# Designing a minibinder for a bacterial DUF3291 protein

The target is a bacterial DUF3291 domain-containing protein.

Target sequence: MTTSPTPWQLAQVNIAELKVPISHPDVQDFVDGLAPINAQAEASSGFVWRLQDEAGDATQIAYDPNPLLIVNLSVWESADALKAFTYSPEHLAYVRRRREWFSRLAAPHFCMWWIPADHRPTPAEARQRLHLLKTHGPSAAAFTFSTLYSPEMPSAASSHT

Starting binder sequence: MIEVNVLPIDTDEDVELDYSDFKSMSEIVDYLRENHPSLTKGGAIDVEFEPGEDGEEAAKQLIDSPNAIVLRDEDGNITDVVYVFD

Predicted starting complex, target first:
């Protein structure tokens, strides 16, 4: 039996707003790419976990009352692991086409934060982290590739109940 | 046709670049770092080519960057030269 230290892992969320309902032919290519892209993520070095339902993706998981908003939520061992998947050739092919399928969002739609290894984030947690990023900019609690934070950043505050 | 795509995954900030204004990937990177520094953190530059001889010749100019990654289709034609920021 191994002792299980609690290494930090990287949670990542992005939200996207479909231009049309997910059943519409104009987004069929996006839908057809979900299984291969998710399989690629799962096979990537440093992948830990992704939010999915019984069908194997997150398109039916409620994030927002707007049914056009979909959530992608995943956990990685490191920022480098996430970056390697994010900029892989197959994923880039879908990134280049995102404006065919998704509307632009005015608010932040991508962020990362460190979690204990035994924690799995929820859509509600991700919503709070995106809110932090929107209201305060990058911080140890919510950041992007533009400003990375390490998991050993001091998080202790003087506030107590 | 050679298209320069600036692909910041963590932001929707946008910039349009004309490939003809640049002689190398290093020039594109330097331009972005000076004029659009937010796009150079966590993002990528993807220079996309039509298959053929003109794409191969242009790609040779771009490979002078130390972080350039060449992508090819199954026939071996260069499709992209990608620079990934640190």
């Amino acid at each position: 039996m191994t002792t299980s230290p609690t290494p930090w892992q990287l949670a990542q969320v992005n939200i996207a707003e479909l231009k049309v309902p997910i059943s519409h032919p104009d987004v069929q290519d996006f839908v057809d790419g979900l299984a291969p892209i998710n399989a690629q993520a799962e096979a990537s070095s440093g992948f830990v976990w992704r939010l999915q339902d019984e069908a194997g993706d997150a398109t039916q998981i409620a994030y927002d009352p707007n049914p056009l908003l979909i959530v992608n939520l995943s956990v990685w061992e490191s920022a480098d692991a996430l970056k390697a998947f994010t900029y892989s050739p197959e994923h880039l092919a879908y990134v280049r086409r995102r404006r065919e399928w998704f509307s632009r969002l005015a608010a932040p739609h991508f962020c990362m934060w460190w979690i204990p290894a035994d924690h799995r984030p929820t859509p509600a947690e991700a919503r709070q982290r995106l809110h932090l990023l929107k209201t305060h900019g990058p911080s140890a609690a919510a950041f992007t590739f533009s400003t990375l934070y390490s998991p050993e950043m001091p998080s202790a505050a003087s506030s107590h109940t | 046709m050679i298209e320069v795509n600036v692909l910041p995954i963590d932001t929707d900030e946008d910039v349009e670049l004309d490939y003809s204004d640049f002689k190398s990937m290093s020039e594109i990177v330097d331009y972005l770092r000076e004029n659009h520094p937010s796009l150079t953190k966590g993002g990528a530059i993807d220079v996309e080519f039509e298959p053929g001889e003109d794409g191969e010749e242009a790609a040779k100019q771009l490979i002078d960057s130390p972080n350039a990654i060449v992508l090819r289709d199954e026939d071996g034609n260069i499709t992209d030269v990608v620079y990934v920021f640190d």

All structures and binding effects described here are computed, not measured.

## The binder's first strand and its loops

What do the loop substitutions D10S and F85Y do? The starting binder, our current lead, has no reliable placement on the target, so its contacts are unknown.

Result: The variant ranks worse. It cannot be placed reliably either, leaving the cause open.

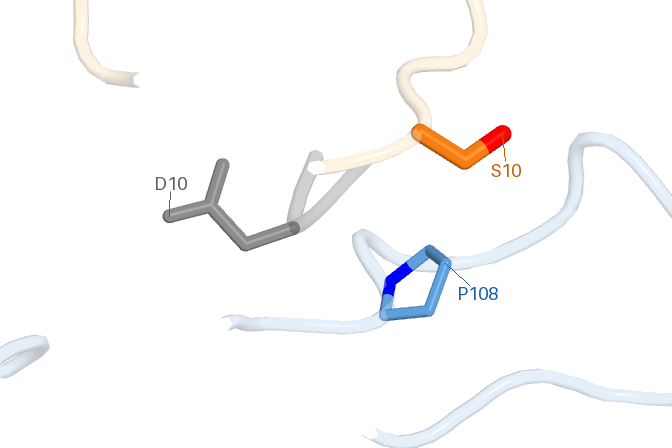
D10S near target P108, with the old binder overlaid on the new pose, the old side chain gray, the new one orange and the target blue. Throughout, dashed lines are the polar contacts of just the one model drawn; the text goes by what most predictions agree on, which may be fewer bonds.

What about L7V in the first strand with K41E in a loop, neither at a known contact?

Result: Computed binding goes down, with no trustworthy pose to explain why.

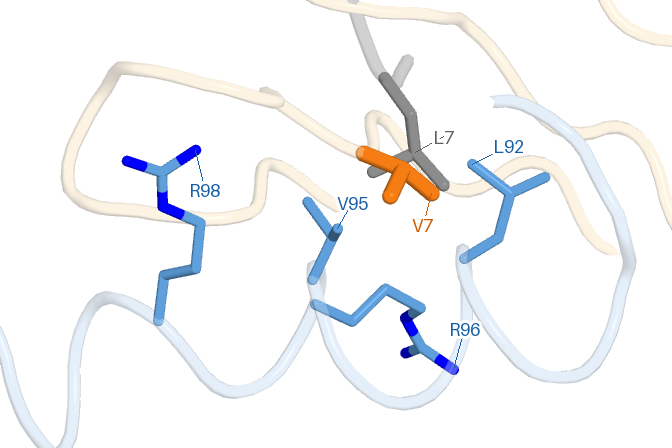
L7V with target L92, V95, R96 and R98.

Does G43F, adding a ring to a loop with no established partner, make a difference?

Result: Predicted affinity is essentially unchanged, and the placement stays uncertain.

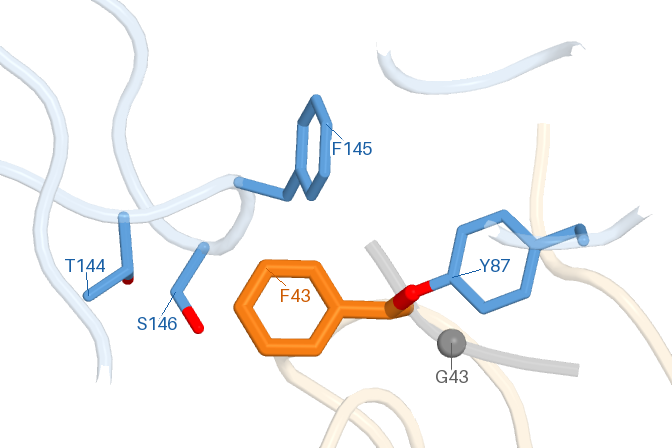
G43F with target Y87, T144, F145 and S146.

What happens when I9A trims a loop residue whose contacts are likewise unknown?

Result: Computed binding goes up sharply, making this the current lead. The binder now has a defined pose, with A9 grazing target A107 and H109. Alanine contributes little contact, so removing bulk probably lets the loop settle.

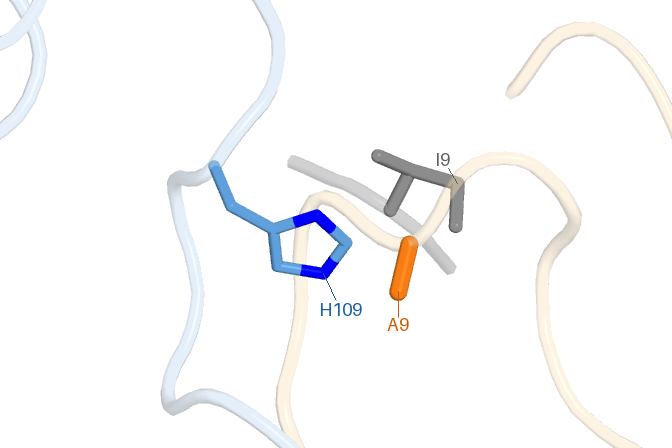
I9A beside target H109, with the old binder overlaid on the new pose.

How does A9L, enlarging that lightly touching alanine, compare?

Result: It ranks far worse. The leucine rests against target F110 and F145, but the binder shifts, and its P8 leaves target Y87 and F110. Like isoleucine, leucine seems too large here.

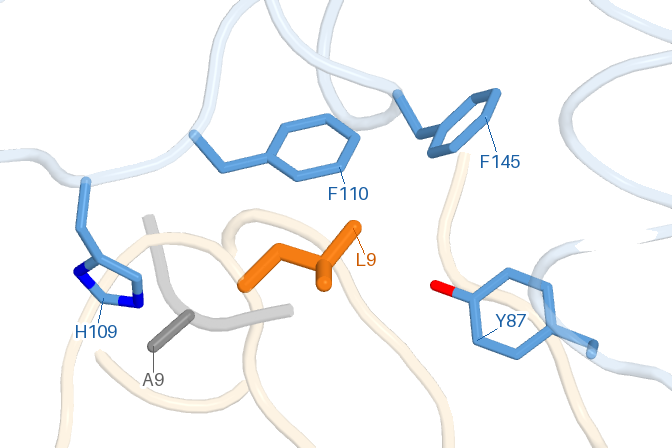
A9L with target Y87, H109, F110 and F145.

What do N5E and D12Q do together? Strand residue N5 skims target R98 and R99, while loop residue D12 hydrogen-bonds to the backbone of target A107.

Result: Predicted affinity decreases. Binder E5 forms salt bridges with target R98 and R104, and Q12 meets target A106. However, binder E48 loses its bridges to target R98 and R99, so the new charge pairs may merely replace old ones.

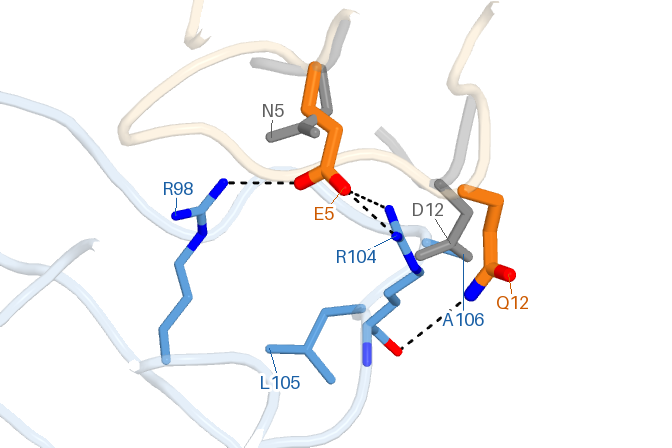
N5E and D12Q with target R98, R104, L105 and A106, the old binder overlaid on the new pose.

What if P8K and D80R add positive charge? Loop residue P8 lies against target Y87 and F110, and D80, in the fourth strand, brushes target R96.

Result: The pair is predicted to boost binding and joins the current lead. Binder K8 hydrogen-bonds to target S146 and, through its backbone, to R98. Binder R80 bonds to the backbone of target P89, despite the like charge of R96 nearby. The pose shifts too, bringing binder A9 onto target Y87, so the gain may reflect the whole rearrangement.

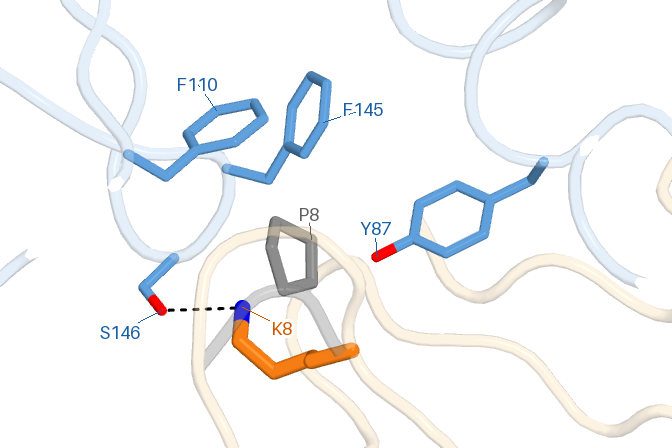
P8K with target Y87, F110, F145 and S146.

## The strands facing the target's helical surface

How do E48S and R80G fare? In the second strand, E48 forms a salt bridge with target R96, while binder R80 holds target P89.

Result: Computed binding goes down steeply. Serine manages a hydrogen bond to target R96, but glycine makes no lasting contact, and binder V82 slips off target P89. Reduced packing around that proline is a plausible contributor.

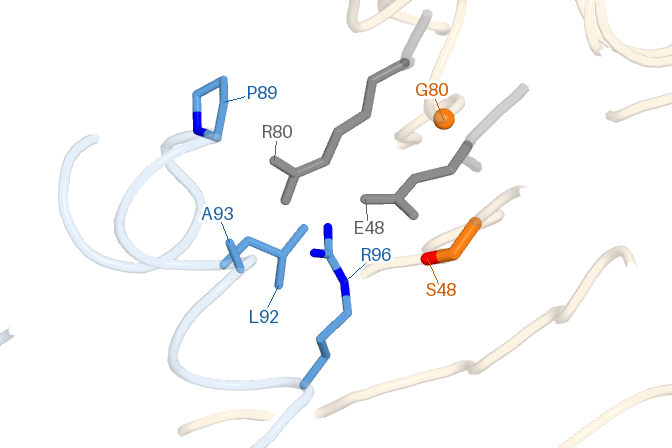
E48S and R80G with target P89, L92, A93 and R96.

What does L71F do in the third strand, where leucine sits against target P89?

Result: It ranks worse. The ring still meets that proline, but binder E13 loses a backbone hydrogen bond to target R98. The extra bulk may nudge the binder out of position.

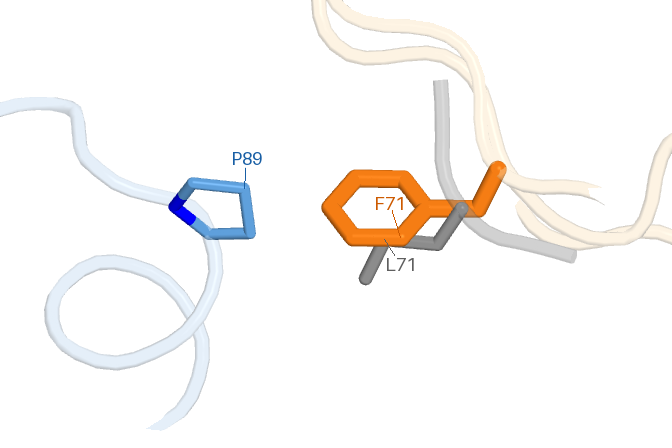
L71F beside target P89.

## The binder's acidic loop

What follows from A9S and D12R? Binder A9 nestles against target Y87. Binder D12 forms a salt bridge with target R99 and also contacts R104, L105 and H109.

Result: Predicted affinity decreases greatly, and the pose becomes unreliable. Repulsion between the new arginine and the target's arginines is a likely cause, though serine may contribute.

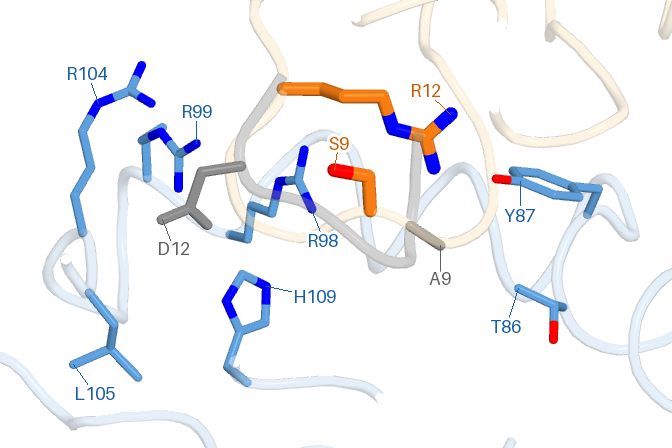
A9S and D12R overlaid on the earlier pose, with target residues including Y87, R99 and R104.

How does the loop respond to T11Y and D14Y? The backbone of binder T11 bonds to target R98, and binder D14 pairs with target R98, R99 and R104.

Result: The substitutions are predicted to diminish binding. Binder Y11 keeps the backbone bond, but Y14 only grazes target R96. Losing the aspartate's salt bridges probably matters.

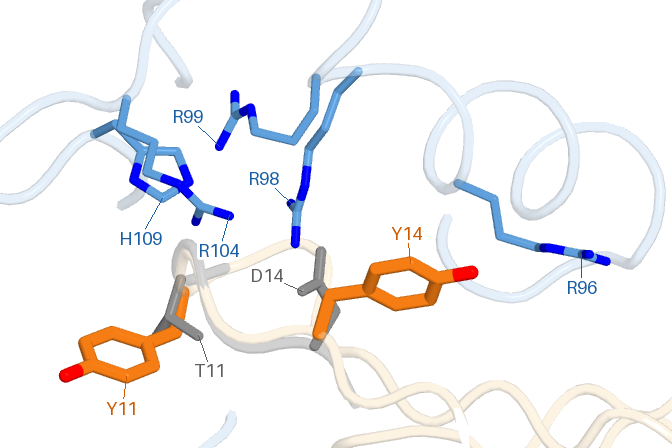
T11Y and D14Y with target R96, R98, R99, R104 and H109.

## Around target P89 and R96

What does R80I do alone, replacing an arginine that both touches and hydrogen-bonds to target P89?

Result: Computed binding goes down. Isoleucine preserves the packing but cannot donate a side-chain hydrogen bond, suggesting that this bond is useful.

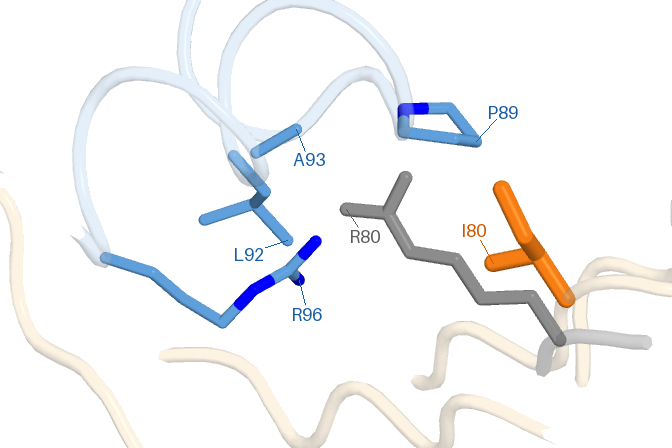
R80I with target P89, L92, A93 and R96.

What about E48H with V82I? Binder E48 pairs with target R96, and V82, in the fourth strand, leans on target P89 and L92.

Result: The variant ranks better and becomes the current lead. Isoleucine keeps valine's partners, while histidine hardly reaches target R96. Elsewhere, binder N5 now meets that arginine, and binder D10 hydrogen-bonds to target T144. Fuller hydrophobic packing may outweigh the lost salt bridge, but neither substitution is tested alone.

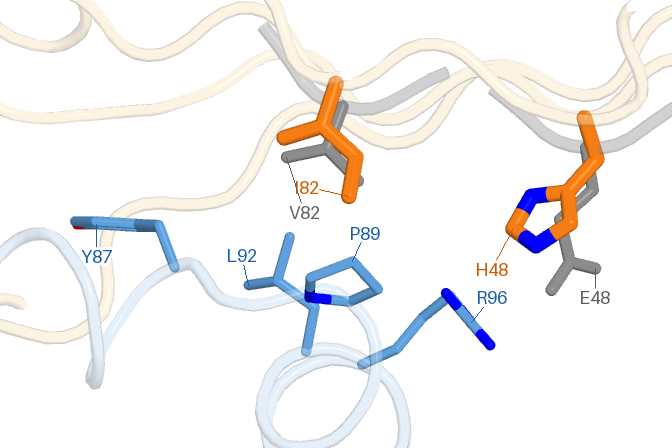
E48H and V82I with target Y87, P89, L92 and R96.

## The binder's aspartates at the interface

What do the loop substitutions D10H and D86T do? Binder D10 tucks against target F110 and hydrogen-bonds to T144 and the F145 backbone, whereas binder D86 just brushes target K83.

Result: The design ranks far worse. Threonine remains peripheral, while histidine turns toward target N14 and H109, abandoning T144 and F145. Those lost bonds are the likelier cause.

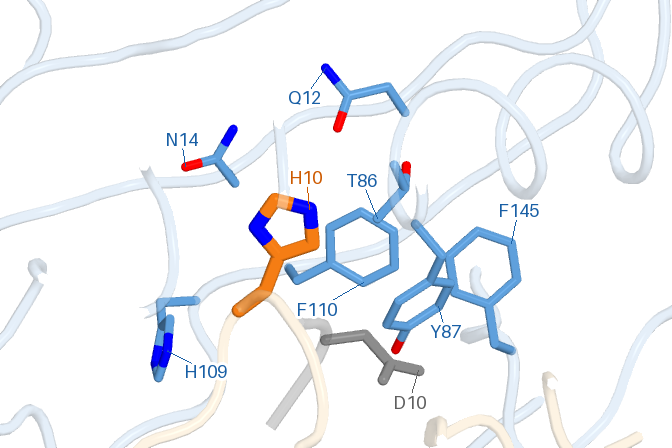
D10H with target residues including N14, H109, F110 and F145.

And D10Y at that same site, combined with G43F, where glycine lightly touches target Y87?

Result: Predicted affinity decreases sharply. Tyrosine lies against target N14, T86 and F110 without restoring aspartate's hydrogen bonds, and phenylalanine adds little contact. Position 10 appears poorly suited to rings.

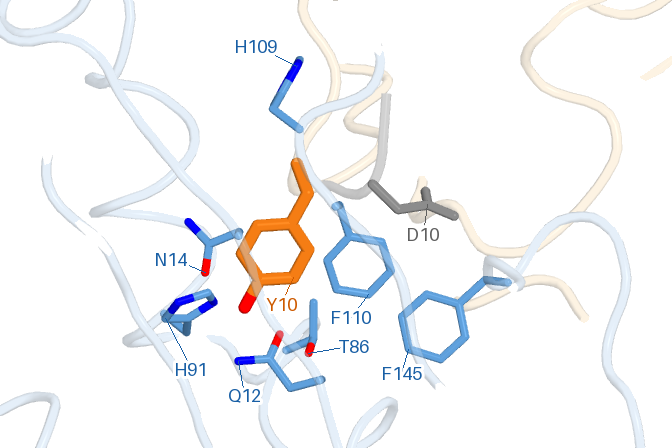
D10Y with target residues including N14, T86, H109 and F110.

What if D12Q and D46N swap acids for amides? Binder D12 forms a salt bridge with target R99. In the second strand, D46 forms one with target R96 and touches L92.

Result: The pair is predicted to diminish binding greatly. Glutamine only skims target R98, R99 and H109, while asparagine still touches L92. Both salt bridges vanish, suggesting that charge matters at one or both positions.

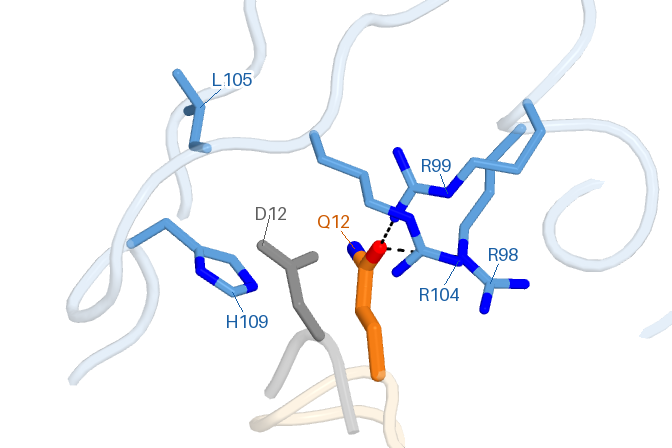
D12Q with target R98, R99, R104, L105 and H109.

## What this target wants from a binder

The best design carries P8K, I9A, E48H, D80R and V82I. It ranks far better than the start and has a confidently modelled interface.

Final binder sequence: MIEVNVLKADTDEDVELDYSDFKSMSEIVDYLRENHPSLTKGGAIDVHFEPGEDGEEAAKQLIDSPNAIVLRDEDGNITRVIYVFD

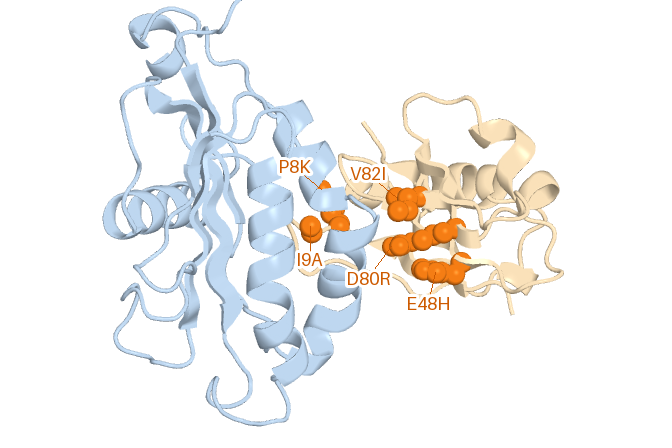
The final complex, with the target pale blue, the binder pale orange and side chains that differ from the start as orange spheres.

The predictions favor a binder loop with a small alanine at position 9 and aspartates at 10, 12 and 14. Binder D10 hydrogen-bonds to target T144 and F145, while D12, D14 and strand residue D46 complement target R99, R104 and R96, respectively. The evidence for these acids comes from paired substitutions.

On the binder's strands, the predictions favor aliphatic side chains, with L7 against target L92 and V95, and L71 and I82 against target P89. Arginine at position 80 adds a hydrogen bond to that proline's backbone.

They disfavor bulk at position 9, rings at 10 or 71, neutralizing or reversing the acidic loop's charges, and giving up the hydrogen bond at 80.